# A minibinder for ribosomal RNA large subunit methyltransferase H

The target is bacterial ribosomal RNA large subunit methyltransferase H, an enzyme that methylates ribosomal RNA. The site is an exposed β-strand edge beside a helix and loop rich in charged residues.

Target sequence: MRKIRIICIGKTQEKFIKSGLDLYDKKVKRYCNLEWIIIKAANYTSGNIQQWQEHEAEKIGKLIQSRNMTIFCDESGHQMSSINMADKFTNWANKGYSGFDFFIGGAFGFSEEIKKKANYLLSLSPMTLTHQMIRLLLVEQIYRSFTIIRKEKYHH

Starting binder, 88 residues: SEDEVEQRLTLRFRSEDGNEVRIDAEFDENNELLSLVVRQRNVEDHQDELDELIDRIEAIGKEGKDIREDFEDVRREYAEVFGTEEEQ

In silico complex, binder last:
Amino acid sequence: MRKIRIICIGKTQEKFIKSGLDLYDKKVKRYCNLEWIIIKAANYTSGNIQQWQEHEAEKIGKLIQSRNMTIFCDESGHQMSSINMADKFTNWANKGYSGFDFFIGGAFGFSEEIKKKANYLLSLSPMTLTHQMIRLLLVEQIYRSFTIIRKEKYHH
Amino acid sequence: SEDEVEQRLTLRFRSEDGNEVRIDAEFDENNELLSLVVRQRNVEDHQDELDELIDRIEAIGKEGKDIREDFEDVRREYAEVFGTEEEQ
Repeated sequence: MRKIRIICIGKTQEKFIKSGLDLYDKKVKRYCNLEWIIIKAANYTSGNIQQWQEHEAEKIGKLIQSRNMTIFCDESGHQMSSINMADKFTNWANKGYSGFDFFIGGAFGFSEEIKKKANYLLSLSPMTLTHQMIRLLLVEQIYRSFTIIRKEKYHH
Repeated sequence: SEDEVEQRLTLRFRSEDGNEVRIDAEFDENNELLSLVVRQRNVEDHQDELDELIDRIEAIGKEGKDIREDFEDVRREYAEVFGTEEEQ
């Protein structure tokens, strides 16, 4: 089965998001091996945004695996339909990537330097969303992409 | 600033249902948490307990407490929720 990692900065705090993650974790099990990786956020009580981004980027960099497709979820990334996202999954698999690694930035986003290490920048919405909400939207779209690839009735 | 790791501690949990949680934590000489990486697979219906576990890890070693004793207390307490490591 396809290996997928979702890498997040900071724990999931909102109850409804936790419940949503539990729901879609169950739904994706028949399509992929999903792993969640949570990295401790920088200490936002001292320092500045650049320092926080660089600290988090160091931890992110240690988790990048060149055998995997590295996708950063970033507001400046490419937006697409659910059908196009499913096509991206198929394309990435055909290029020989062993898995897909989705990175979700912390409260203040990614450093510009670490974004250069991504193979792809993905935007799930033209609107600004919390990184907590992005976790739920991402796993739902991963599930939806597999149902589209398998031609199942979830997507209309 | 200098990131000097004094201790590295790992918790691993595995349930009979195949739920897996691994936590890697690094602390400096002043018992401050330098890094925390939490990995989870097949974690069903335990997101609240995972959140509590993370909070407990972030509080380890504060107020002059022994980090290793705190870590072992957490291991025992959460083994009932997430299971124990396989023993072979």

The binder's third strand pairs with the target through backbone hydrogen bonds, joining binder L36, V38 and Q40 to target K40, I38 and W36, respectively. Acidic residues in the binder's next loop and helix meet target K11, K18, K26 and K29.

Every structure here is computed, as is every verdict on whether an edit strengthens, weakens or maintains binding. Each mutant is compared with the working design, the best so far, and its edits carry forward only if it is predicted to be better.

## The pairing strand and its surroundings

The mutant with D to N at position 3, L to E at 36 and R to Y at 41 is predicted to bind far less strongly. Binder E36 keeps the backbone bond to target K40 but loses leucine's packing there. Binder Y41 hydrogen-bonds to target N33, giving up the salt bridge to target E35. Position 3 makes no lasting contact. Either loss on the strand could matter.

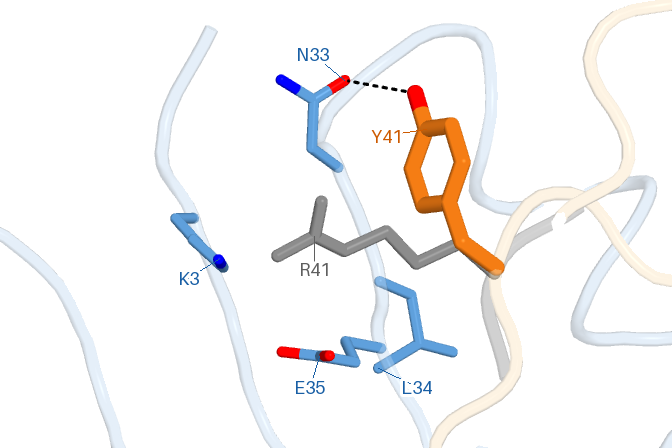
R to Y at position 41 near target K3, N33, L34 and E35, with the old side chain gray, the new one orange and target residues blue. In every panel, a dashed line is a polar contact in that particular model; the text follows the consensus of the predictions, so the two can differ.

If L becomes I at position 33, the binder is expected to bind about equally well. Both residues rest against target K40, whose long carbon chain can accommodate either aliphatic shape.

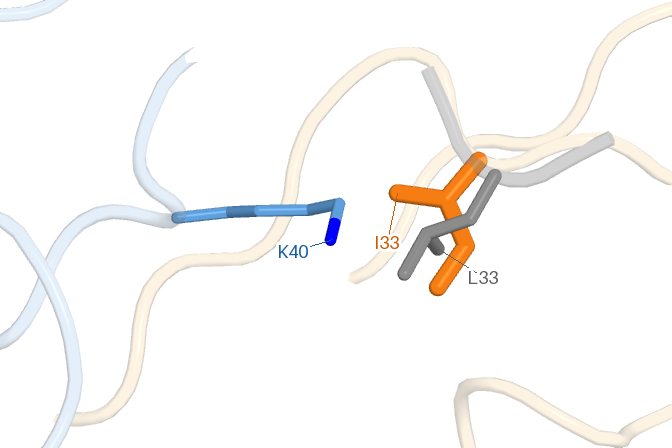
L to I at position 33, beside target K40.

Compared with the working design, the mutant carrying K to E at position 65 shows little change in predicted affinity. Neither residue holds a contact with the target. Elsewhere, binder D51 and I54 let go of target K11, and binder R39 moves away from the like-charged target R5, at no evident net cost.

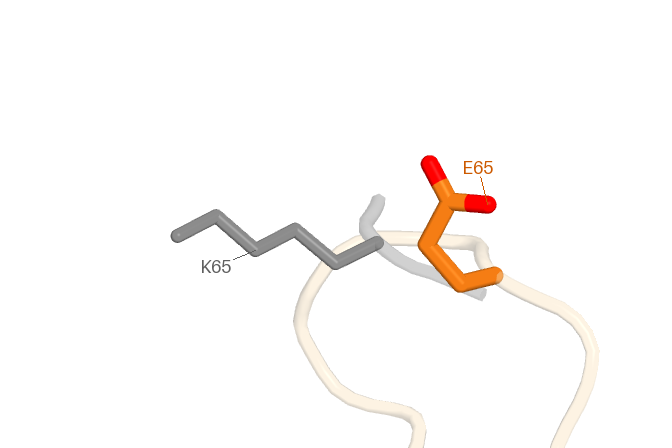
K to E at position 65, with no target residue near enough to draw.

With L to Y at position 33, modelled binding falls short of the working design's. Tyrosine still lies against target K40, so the contacts do not explain the drop. Perhaps this spot suits leucine and isoleucine better than a bulky ring.

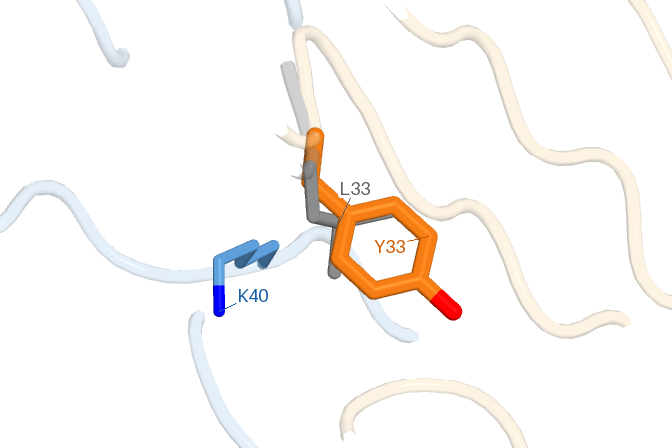
L to Y at position 33, beside target K40.

Consider L to D at position 36, R to V at 41 and D to E at 48. Predicted affinity is sharply lowered. Binder D36 loses both the backbone bond and the packing with target K40; aspartate is generally a poor strand former. Binder V41 touches target E35 but cannot form a salt bridge, while binder E48 retains the one to target K18. Suspicion again falls on positions 36 and 41, though neither is isolated.

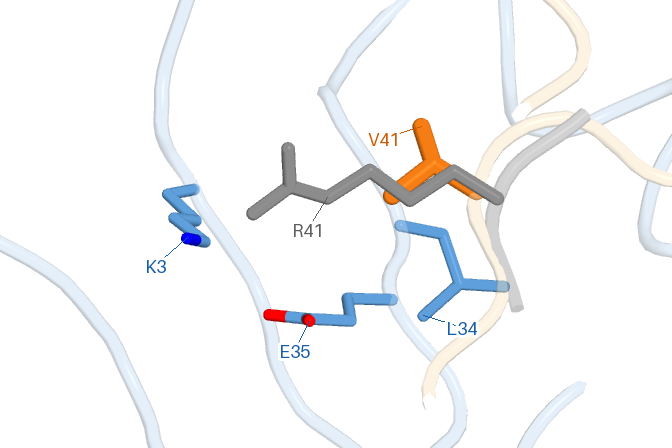
R to V at position 41, near target K3, L34 and E35.

## The turn from strand to helix

Combining Q to R at position 7, V to L at 43 and E to V at 44 leaves predicted affinity roughly intact. Position 7 stays out of the interface, and position 43 only grazes target D22 and D25. Binder V44 still packs against target K26 but loses the salt bridge to target K29, which therefore looks dispensable.

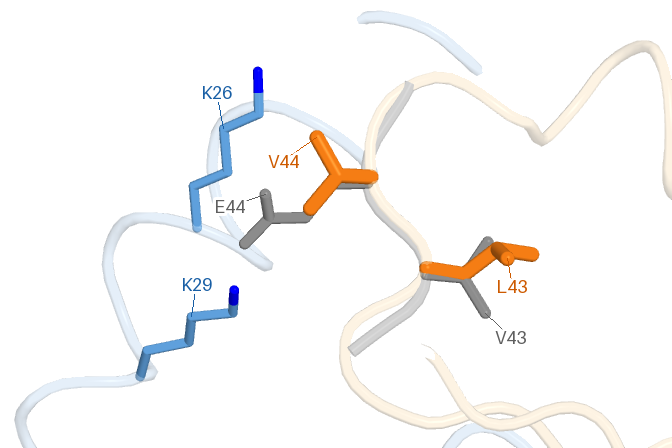
E to V at position 44 and V to L at 43, with target K26 and K29.

The mutant with R to G at position 41, E to I at 44 and D to P at 51 is expected to bind much less strongly. No reliable bound arrangement emerges, so its contacts cannot be read. The edits remove side chains that formed salt bridges to target E35, K29, K11 and K18. Glycine may also loosen the binder's strand, and proline may disrupt its helix.

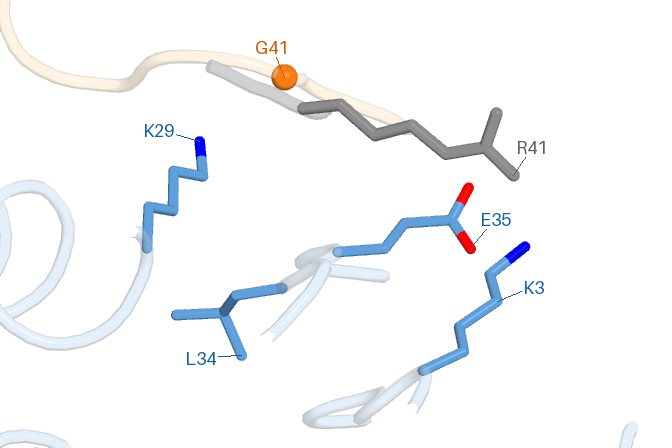
R to G at position 41, near target K3, K29, L34 and E35.

## Along the strand and behind the interface

If V becomes F at position 37, the binder is predicted to bind worse. Valine only brushes target I37 and I38, whereas phenylalanine reaches target I39, K59 and L63. Added contact does not guarantee a gain: the ring may be too large to fit comfortably beside the paired strands.

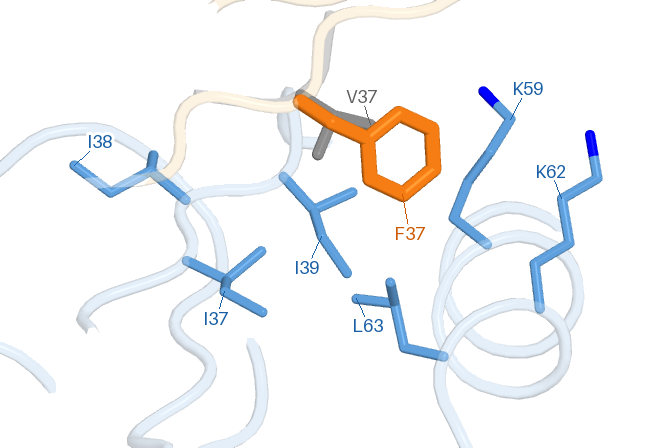
V to F at position 37, among target I37, I38, I39, K59, K62 and L63.

Relative to the working design, the mutant carrying L to G at position 11 shows essentially unchanged computed affinity. This position in the binder's first strand has no persistent target contact. The salt bridge from binder R41 to target E35 disappears, which suggests that losing it is not enough to explain the earlier large drops.

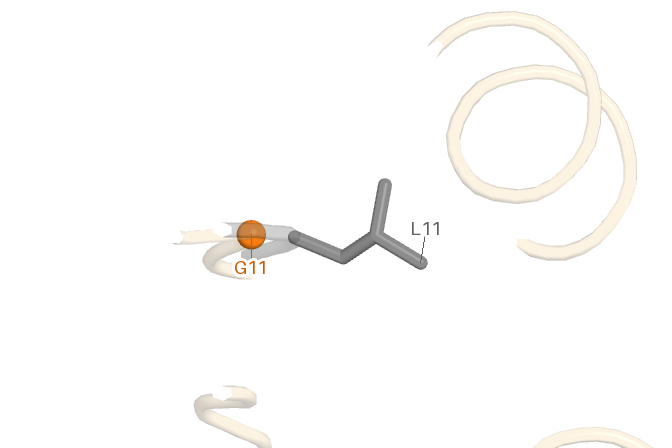
L to G at position 11, with no target residue in drawing range.

With H to F at position 46, I to V at 67 and E to D at 85, modelled binding underperforms the working design. Binder F46 and Q47 gain backbone hydrogen bonds to target D22, while positions 67 and 85 remain off the interface. Binder R41 loses its bridge to target E35, and binder E44 its packing on target K26. The loop may have shifted unfavorably, but no single edit can be blamed.

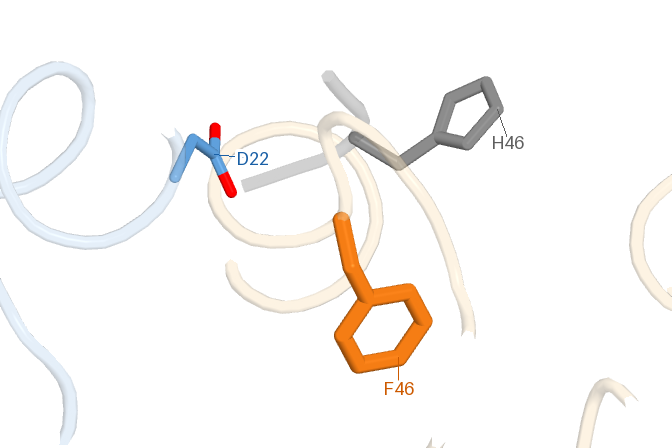
H to F at position 46, beside target D22.

Consider Q to V at position 40. Predicted affinity is raised, and this mutant becomes the working design. Binder V40 keeps the backbone bond to target W36 despite losing glutamine's packing there, and binder Q47 gains a hydrogen bond to target D22. Valine favors β-strands more than glutamine does, so it may steady the pairing.

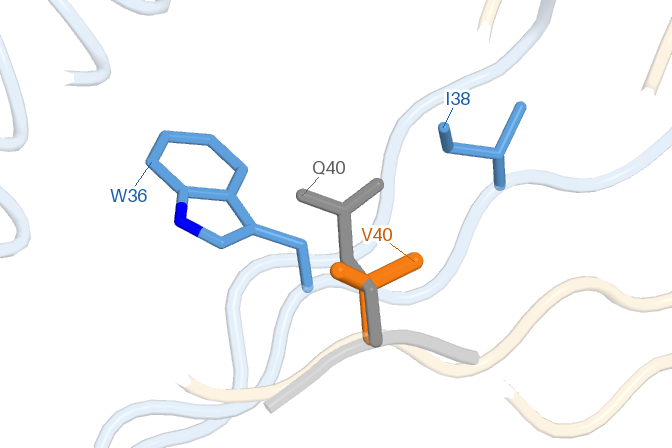
Q to V at position 40, near target W36 and I38.

Changing V to I at position 37 largely spares predicted affinity. In the new working design, binder V37 packs against target I39; isoleucine merely skims target I37 and I38, and binder R41 again loses its bridge to target E35. A small branched residue seems adequate where phenylalanine is unfavorable.

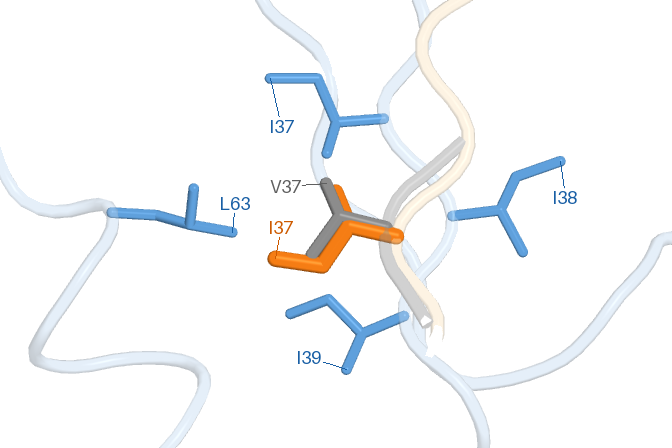
V to I at position 37, near target I37, I38, I39 and L63.

## The strand's flanks and the target helix

The mutant with L to Y at position 34, D to H at 45 and E to W at 58 is predicted to bind less strongly. Binder Y34 hydrogen-bonds to target E58, and binder W58 lies against target K11 and K40, where the old residues made only glancing contact. Binder H45 has a backbone bond to target D22 but lacks aspartate's salt bridge to target K26, and binder E44 now approaches the like-charged target D25. These electrostatic costs may outweigh the new contacts.

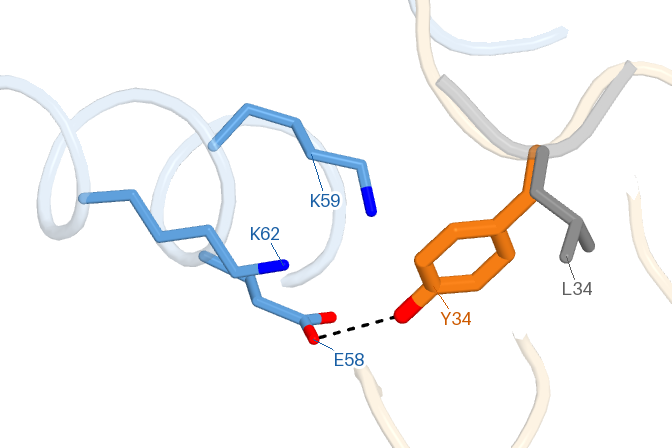
L to Y at position 34, near target E58, K59 and K62.

If L becomes V at position 33, E becomes Y at 44 and Q becomes E at 47, the binder is expected to bind about as well. Binder V33 preserves the packing on target K40. Binder Y44 exchanges the bridge to target K29 for packing on target D25 and K26. Binder E47 stays against target K18 and D22, but trades its hydrogen bond to the latter for a like-charge approach. Small gains and losses may cancel.

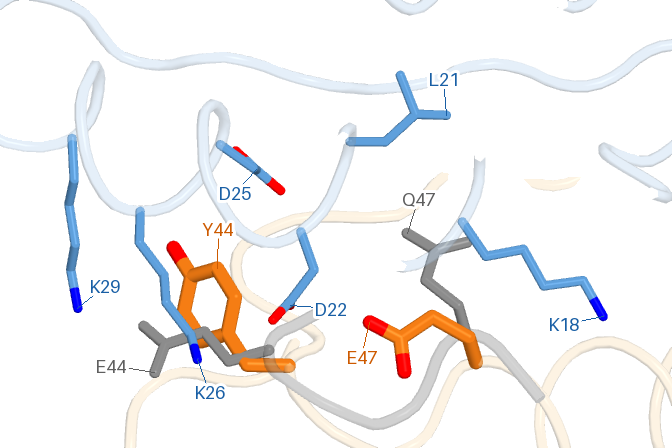
E to Y at position 44 and Q to E at 47, with target K18, L21, D22, D25, K26 and K29.

Against the working design, the mutant carrying L to D at position 34, R to L at 39 and N to R at 42 shows a large loss of predicted affinity. Binder D34 gains a salt bridge to target K59, but binder L39 keeps only the contact with target E35, losing target I37. Binder R42 puts positive charge beside target K29, where asparagine had packed, and binder E44 loses its bridge to that lysine. Repulsion and a weakened strand are both plausible causes.

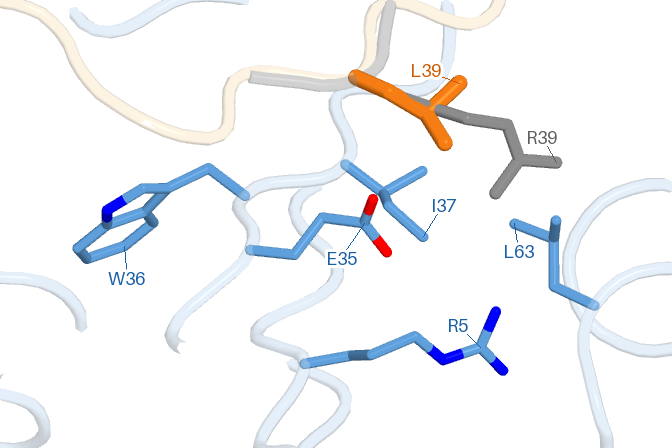
R to L at position 39, near target R5, E35, W36, I37 and L63.

With E to W at position 44, modelled binding parallels the working design. Tryptophan hydrogen-bonds to target D25 and spreads over target K26 and K29. This apparently just offsets the loss of the salt bridge and of binder N42's packing, both with target K29.

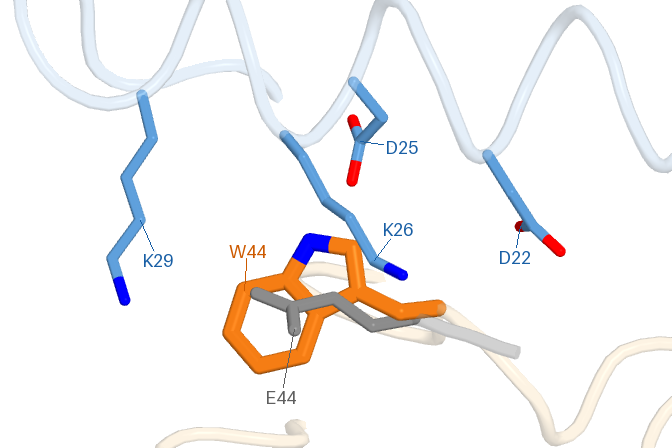
E to W at position 44, with target D22, D25, K26 and K29.

Consider V to Y at position 40, E to W at 44 and I to V at 67. Predicted affinity rises, and all three edits are kept. Binder Y40, like valine a good strand former, retains the backbone bond to target W36 and adds packing against target W36 and I38. Binder W44 hydrogen-bonds to target D25 and covers target D25, K26 and K29, while position 67 stays clear of the target. Since tryptophan alone is predicted to be neutral, tyrosine is the likeliest contributor, though it is never tried separately.

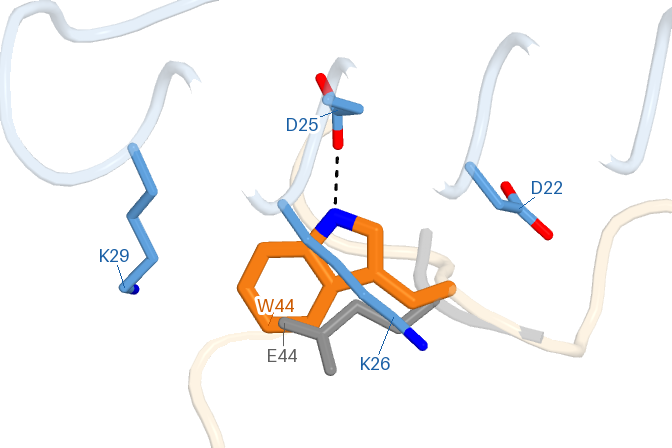
E to W at position 44 in this triple mutant, with target D22, D25, K26 and K29.

## The whole interface

This last mutant is the best design overall and is predicted to bind better than the start, with a confidently modelled interface. It differs from the start by Q to Y at position 40, E to W at 44 and I to V at 67.

Final binder: SEDEVEQRLTLRFRSEDGNEVRIDAEFDENNELLSLVVRYRNVWDHQDELDELIDRIEAIGKEGKDVREDFEDVRREYAEVFGTEEEQ

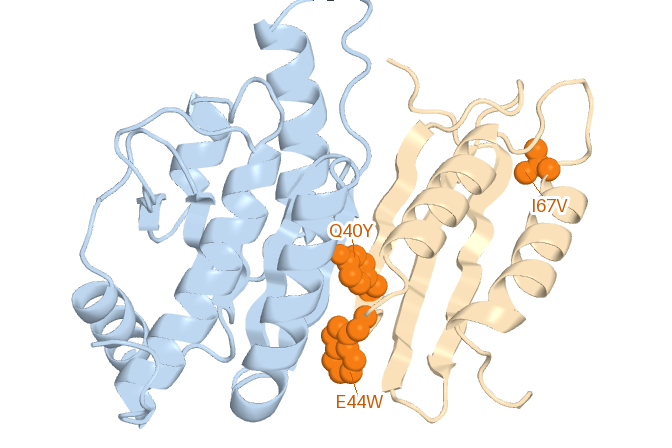
The final complex, with the target pale blue, the binder pale orange and side chains that differ from the start as orange spheres.

The predictions favor an intact strand pairing from binder positions 36, 38 and 40 to target K40, I38 and W36. Position 40 does best with a strand-forming residue, either valine or, in the final combination, tyrosine. Aliphatic residues suit positions 33 and 37, where the aromatic rings tried lower predicted affinity. Binder L36, R39 and R41 are worth retaining, although the evidence comes only from combined edits.

Along the target's helix and loop, the favored designs keep acidic binder residues at 45, 48, 51 and 55 facing target K26, K18 and K11, with binder Q47 meeting target D22. Position 44 is permissive, accepting glutamate, valine, tyrosine or tryptophan. The combinations to avoid, by these predictions, include acidic residues at 34 or 36, glycine at 41, positive charge at 42 and proline at 51.